Shaping a minibinder against 5-formyltetrahydrofolate cyclo-ligase

Our starting design is a 73-residue minibinder that lays its second and third helices against 5-formyltetrahydrofolate cyclo-ligase from Candidatus Pelagibacterales. Every structure and binding effect here is computed, and none is measured.

Target: MASKQLLRKKYIRLRKRKYFPVSKNFFFPLIQKFKIILKKKRSKIALYYPAISEVNVLKIMELKLLKKFKILLPVIKGQQIKFCEWSKIDVMKVNKFGILEPALYSKYMCPDIILVPLLAYDEKKNRLGYGKGYYDRFLNNLLKKNGNITTVGVAFSFQKHQKIPTSFRDIKLNNILTEKGII

Starting design: MLSDREYFEELKERFYEEVDELRKNGGSEEDLFEAFEKFNRKFFEYRNGSSPETEEIADEMEELLLEVFGLEE

Predicted structure:
Amino acid sequence: MASKQLLRKKYIRLRKRKYFPVSKNFFFPLIQKFKIILKKKRSKIALYYPAISEVNVLKIMELKLLKKFKILLPVIKGQQIKFCEWSKIDVMKVNKFGILEPALYSKYMCPDIILVPLLAYDEKKNRLGYGKGYYDRFLNNLLKKNGNITTVGVAFSFQKHQKIPTSFRDIKLNNILTEKGII
Amino acid sequence: MLSDREYFEELKERFYEEVDELRKNGGSEEDLFEAFEKFNRKFFEYRNGSSPETEEIADEMEELLLEVFGLEE
Repeated sequence: MASKQLLRKKYIRLRKRKYFPVSKNFFFPLIQKFKIILKKKRSKIALYYPAISEVNVLKIMELKLLKKFKILLPVIKGQQIKFCEWSKIDVMKVNKFGILEPALYSKYMCPDIILVPLLAYDEKKNRLGYGKGYYDRFLNNLLKKNGNITTVGVAFSFQKHQKIPTSFRDIKLNNILTEKGII
Repeated sequence: MLSDREYFEELKERFYEEVDELRKNGGSEEDLFEAFEKFNRKFFEYRNGSSPETEEIADEMEELLLEVFGLEE
């Protein structure tokens, strides 16, 4: 069995090699969930700003139904992750973890659904995160404290691993979305 | 050999036939969505990626999805 660090190196290289750009159809499996969220008078979706070889989730904003949603991005505030409304014209900055976030914002909001990047996933919906510093820990803590947030791991199907090593601090995702559909 | 456009139109017609069958037989909204997702994946099976043609067809599929599920503007 490979250590988490060996798996991270494996999947980082694999994702860079096999990366392909996606169209909005990649996100069609989420439409049913969006209908349910809107029926409950909820309308906040958190994206991640795509880094090298991550699925470009910004394409989801091309869906007409997304016009009914507030789009949020994560920001780090102290030892917590918060979310701010965002548009593509907003000024961005690099935070202390090397991640782009909105530079100016007026208020924090709680997402109803969050798209989560990952290096690998398994059939039980465990995720292998980047393991770098406090960001993955802040995300996991947020999700443990906010069980009402629907999580969708976003990945390519080739990022599937047979069994992701887990600890008590890791959180399973509610869904995994790939080009082959949602599980 | 069918062009991408001809293939899309063929799959679209089969999708409408499946929708009609599901509605006649009391199929659920989830059954309809599964039929749509099968149509979506079948067309894009070997077309992973983004091009002007696949973007145009994805736009048409989105409008079809909104129509079938009553989510039009």

The binder's Phe36, Asn40, Met61 and Leu65 gather around target Phe28. On helix 3, binder Asp59 and Glu62 form salt bridges with target Lys24, and binder Glu63 pairs with target Lys64. The loop connecting these helices rests on target Phe20 and Pro21. We compare each variant with the working design, the best one so far.

Q: Could you help me understand how E37L, L66I and E73V affect recognition of the target?

A: Predicted recognition improves. On helix 2, Leu37 keeps the glutamate's contact with target Pro29 and adds Phe28, a nonpolar patch that plausibly suits leucine. Binder residue 66 shifts from target Lys64 to Leu65, and the previously unengaged last residue, now valine, meets both. Credit cannot be divided, and all three swaps enter the working design.

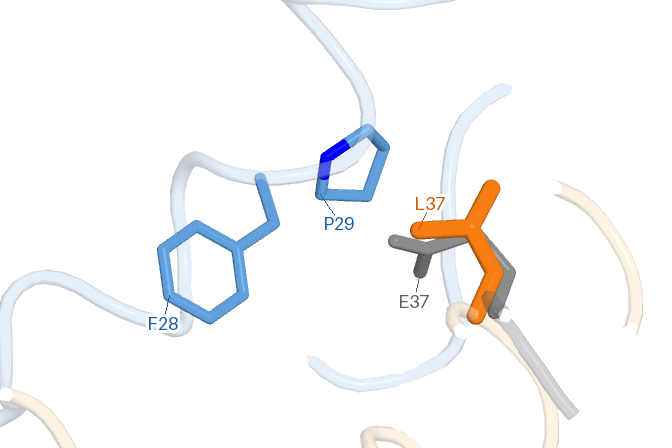
E37L beside target Phe28 and Pro29, with the old side chain gray, the new one orange and target residues blue. Dashes in these pictures mark polar contacts in a single prediction; the discussion ignores those that don't recur across predictions.

Q: Would D59E, E62R and I66M disrupt binding?

A: Yes, predicted binding is severely disrupted, and no reliable pose emerges. In the working design, binder Glu62 pairs with target Lys24 and hydrogen bonds to the backbone of target Lys64 and Leu65. Arginine reverses the charge and cannot accept those bonds, making it the likeliest culprit among these helix 3 swaps.

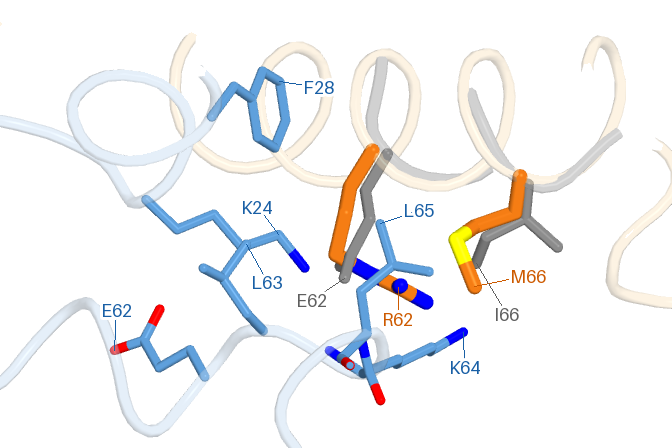
E62R and I66M, overlaid on the earlier pose, near target Lys24, Phe28, Lys64 and Leu65.

Q: Does combining E29D, A58G and L65W weaken binding?

A: Yes, greatly, by prediction. The shorter Asp29 loses a salt bridge to target Lys35. Gly58 gives up alanine's contact with target Asn25 and may loosen helix 3. Trp65 still meets target Leu65 and adds Ile31, but the set is discarded.

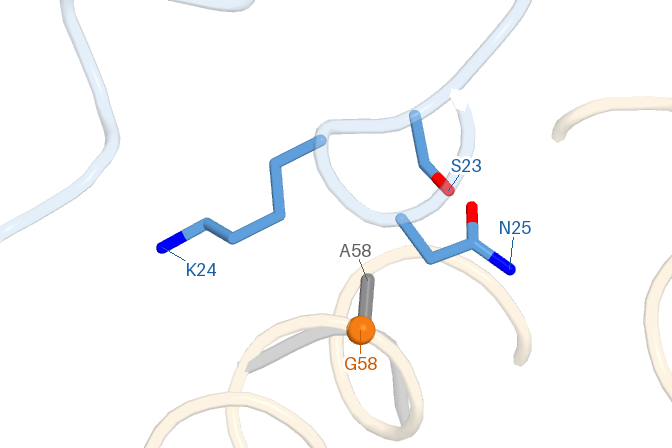
A58G beside target Ser23, Lys24 and Asn25.

Q: If we introduce F33W, should we expect the binder to improve?

A: Yes, improvement is expected. On helix 2, Phe33 rests against target Gln32, while the larger tryptophan also reaches Ile31, and binder Leu65 regains contact with target Phe28. Fuller coverage of this nonpolar patch probably explains the gain. Trp33 joins the working design.

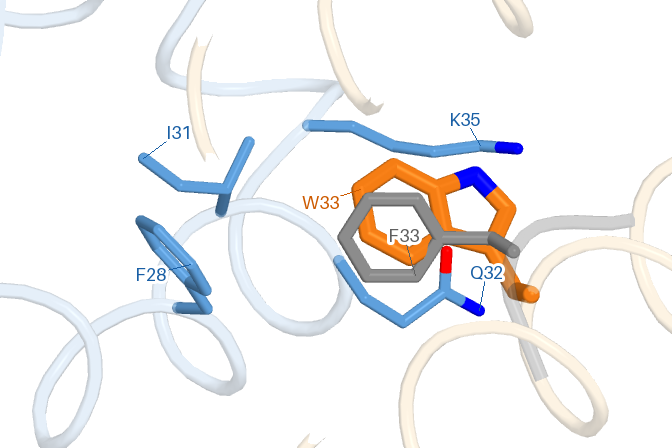
F33W beside target Phe28, Ile31, Gln32 and Lys35.

Q: Does the variant with N40Y, R41D and E55Y enhance binding?

A: No, it sharply reduces predicted binding. Tyr40 adds packing and keeps a hydrogen bond to the backbone of target Asn25, but loses the one to its side chain. Asp41 drops arginine's contact with target Lys180, and Tyr55 forfeits glutamate's bonds to target Ser23 and Lys59. Extra bulk seems a poor trade for these interactions.

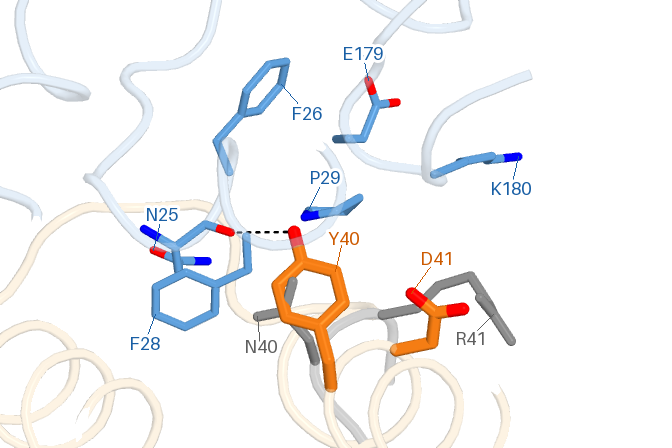
N40Y and R41D near target Asn25, Phe28, Pro29 and Lys180.

Q: Is the interaction likely to be reinforced by F36H, R41E and E62R?

A: No, it is predicted to be badly undermined, and the binder cannot be placed with confidence. The replaced side chains touch target Phe28, Lys180 and Lys24. Putting a more polar ring by the phenylalanine and reversing two charges could each hurt.

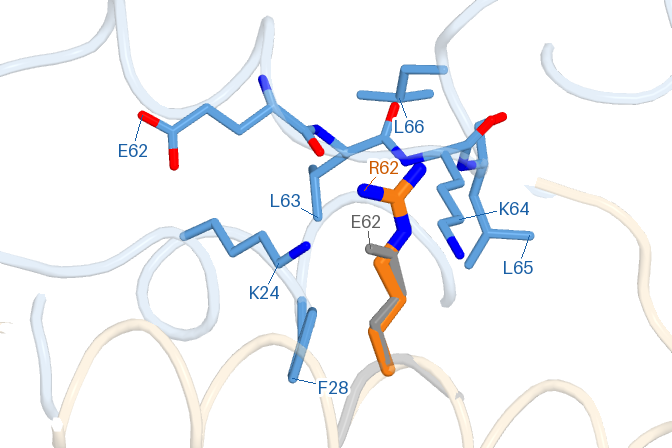
E62R, overlaid on the earlier pose, near target Lys24, Phe28, Lys64 and Leu65.

Q: What do S50Q, E62M and E63W do to recognition?

A: Modelled recognition suffers greatly. In the connecting loop, Gln50 loses serine's hydrogen bonds to target Pro21 and Ser23. Met62 and Trp63 still lie against the target, but the salt bridges to its Lys24 and Lys64 vanish, along with the bonds to its backbone. Packing alone appears insufficient here.

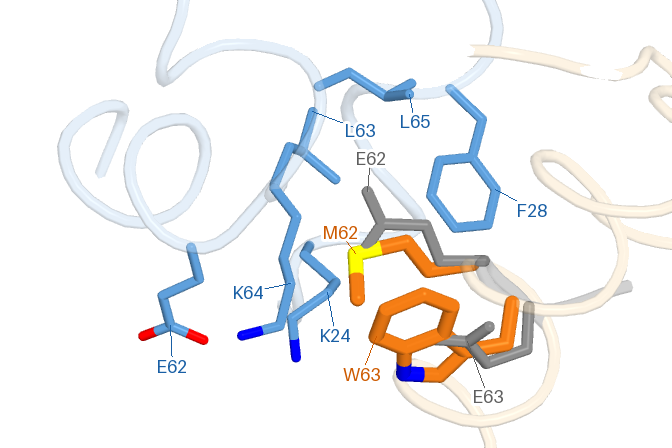
E62M and E63W beside target Lys24, Phe28, Leu63 and Lys64.

Q: Would M61I disrupt binding?

A: Yes, predicted binding declines. Both side chains reach from helix 3 to target Phe28, so the contacts do not explain the result. Perhaps flexible methionine fits the ring better than branched isoleucine does.

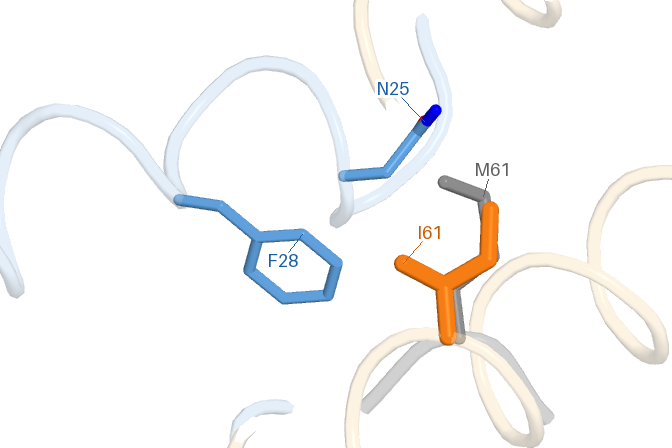
M61I beside target Asn25 and Phe28.

Q: Does L71Q weaken binding?

A: Yes, it is predicted to. Leu71, in the binder's tail, leans on target Leu65. Glutamine finds no lasting partner, and binder Val73 also loses its packing against target Lys64. A nonpolar side chain here probably helps hold the tail down.

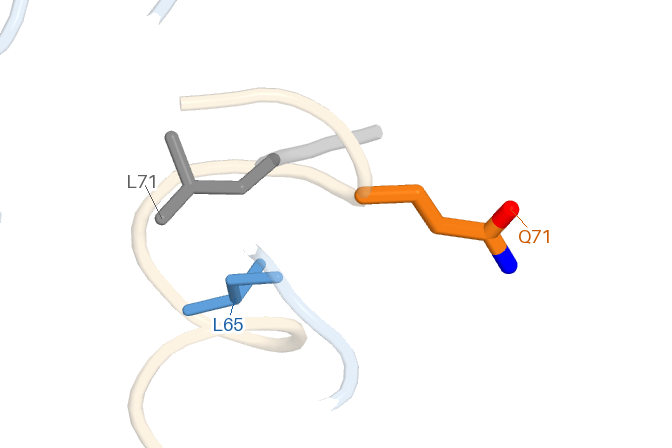
L71Q beside target Leu65.

Q: If we introduce E55A, E62L and E72D, should we expect improvement?

A: No, expect a steep decline, with no dependable pose. Binder Glu72 only grazes the target, so suspicion falls on the two helix 3 swaps. Neither alanine nor leucine can reproduce the glutamates' hydrogen bonds or their salt bridges to target Lys59 and Lys24.

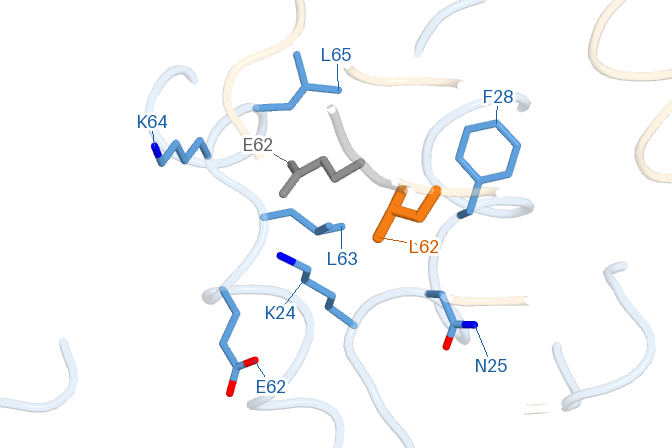
E62L near target Lys24, Phe28, Lys64 and Leu65.

Q: Does the variant with F36M, D59Y and E63I enhance binding?

A: No, computed binding is reduced. Met36 keeps phenylalanine's contact with target Phe28, but Tyr59 and Ile63 give up the salt bridges to target Lys24 and Lys64. Lost charge pairing is a plausible cause, though the missing ring may also matter.

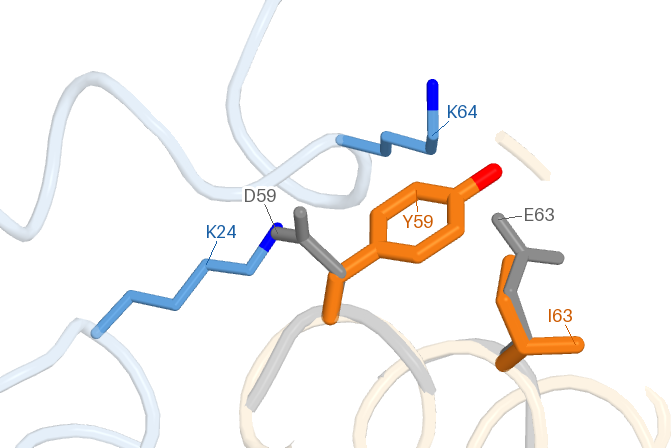
D59Y and E63I beside target Lys24 and Lys64.

Q: Is the interaction likely to be reinforced by E29H, I66M and E72H?

A: No, the prediction has it undermined. His29 merely brushes target Lys35, where glutamate forms a salt bridge. Met66 meets target Leu65 as isoleucine does, and His72 loses an already faint contact. The salt bridge is the clearest loss, though its effect is not isolated.

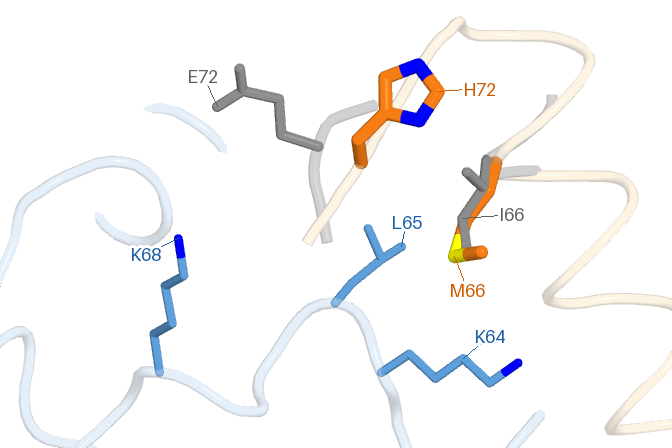
I66M and E72H near target Lys64, Leu65 and Lys68.

Q: How do F43H, N48A and E62M affect recognition?

A: Predicted recognition suffers. Binder residue 43 still skims target Asn25, and residue 48 still rests on target Phe20. Met62 gains contact with target Ile31 but loses the salt bridge and backbone hydrogen bonds, again suggesting that this spot prefers a carboxylate.

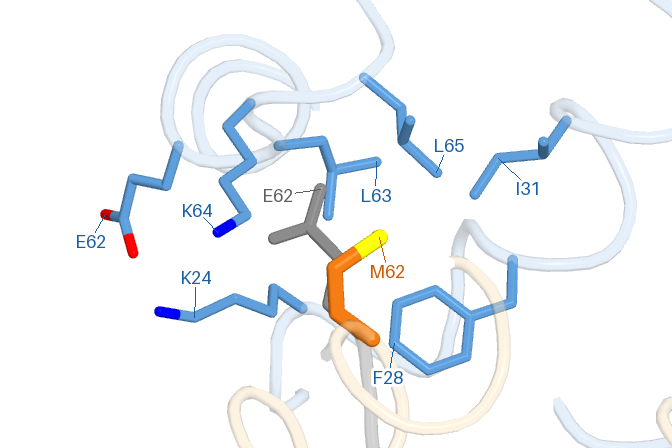
E62M beside target Lys24, Phe28, Ile31 and Lys64.

Q: Would F44I, T54V and L65M disrupt binding?

A: No, they enhance predicted binding. On helix 3, Met65 keeps target Phe28 and trades target Leu65 for Ile31, perhaps because an unbranched chain fits there more easily. Val54, like threonine, hardly reaches target Ser23. On helix 2, Ile44 retains target Asn25 and Glu179 but releases Phe26. No single swap can claim the gain, and all three join the working design.

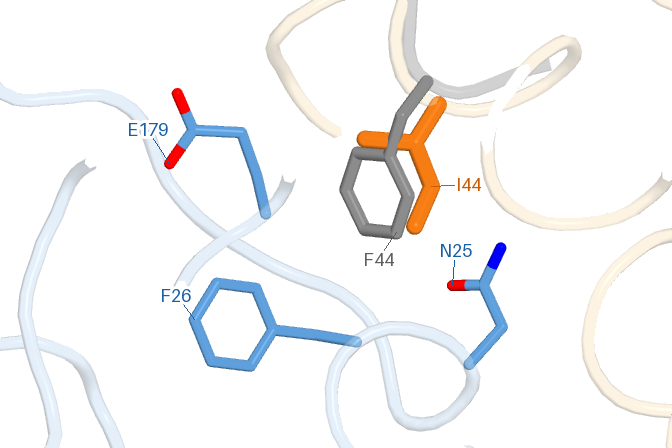
F44I beside target Asn25, Phe26 and Glu179.

Q: Does combining E30A, A58R and E62N weaken binding?

A: Yes, drastically in the prediction, which yields no trustworthy pose. Binder Glu30 is peripheral, but Ala58 sits against target Lys24 and Asn25, where arginine may not fit. Asn62, shorter than glutamate and neutral, cannot keep the salt bridge.

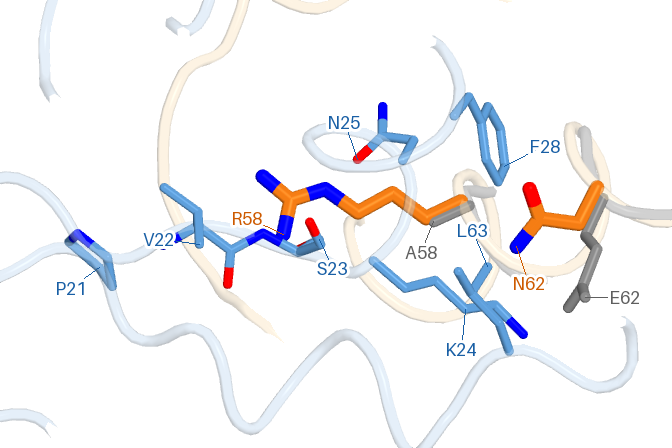
E62N and A58R, overlaid on the earlier pose, near target Lys24, Asn25 and Phe28.

Q: If we introduce E30S, N48P and V73E, should we expect improvement?

A: No, expect no meaningful change. Ser30 loses a glancing contact with target Gln32, and Pro48 rests on target Phe20 as asparagine does. Glu73 lets go of target Lys64 and Lys68, while binder Ser50 gains a backbone hydrogen bond to target Pro21. These changes may cancel or simply matter little, and the working design stays.

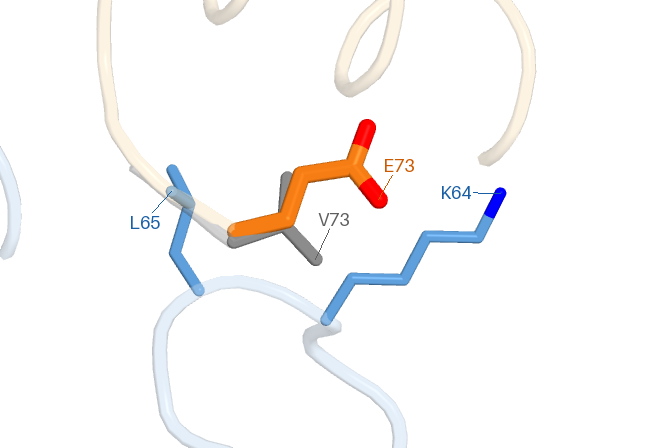
V73E beside target Lys64 and Leu65.

The best design overall carries F33W, E37L, F44I, T54V, L65M, L66I and E73V. It is predicted to bind far better than the start, with a confidently modelled interface.

Final design: MLSDREYFEELKERFYEEVDELRKNGGSEEDLWEAFLKFNRKFIEYRNGSSPEVEEIADEMEELMIEVFGLEV

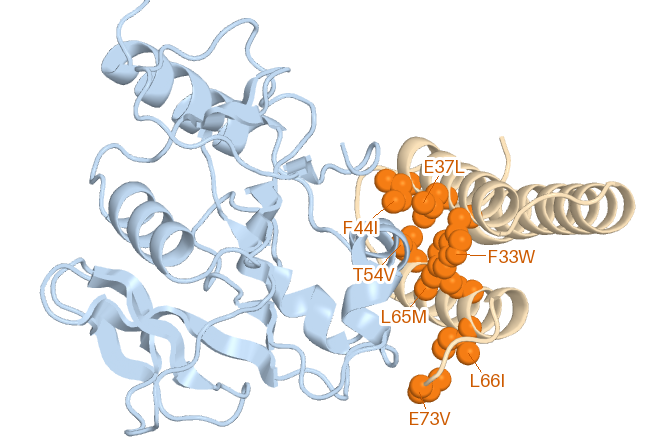
The final complex, with the target pale blue, the binder pale orange and side chains that differ from the start as orange spheres.

So what does this target want? The predictions favor nonpolar cover over its Phe28, Pro29 and Ile31, supplied by binder Phe36, Leu37, Met61 and Met65, with Trp33 alongside on target Gln32. They also favor nonpolar side chains against target Leu65, most clearly binder Leu71.

Around that core, they favor acids facing the target's lysines, at binder positions 55, 59, 63 and especially 62, where glutamate also bonds to the target's backbone. Every variant replacing it fares worse, although each carries other swaps. Binder Asn40 and Ser50 appear worth keeping for their hydrogen bonds, and Ala58 for its small size. The predictions argue against trading those acids for nonpolar or positive side chains, against isoleucine at binder position 61 or glutamine at 71, and, less certainly, against an acid at 41.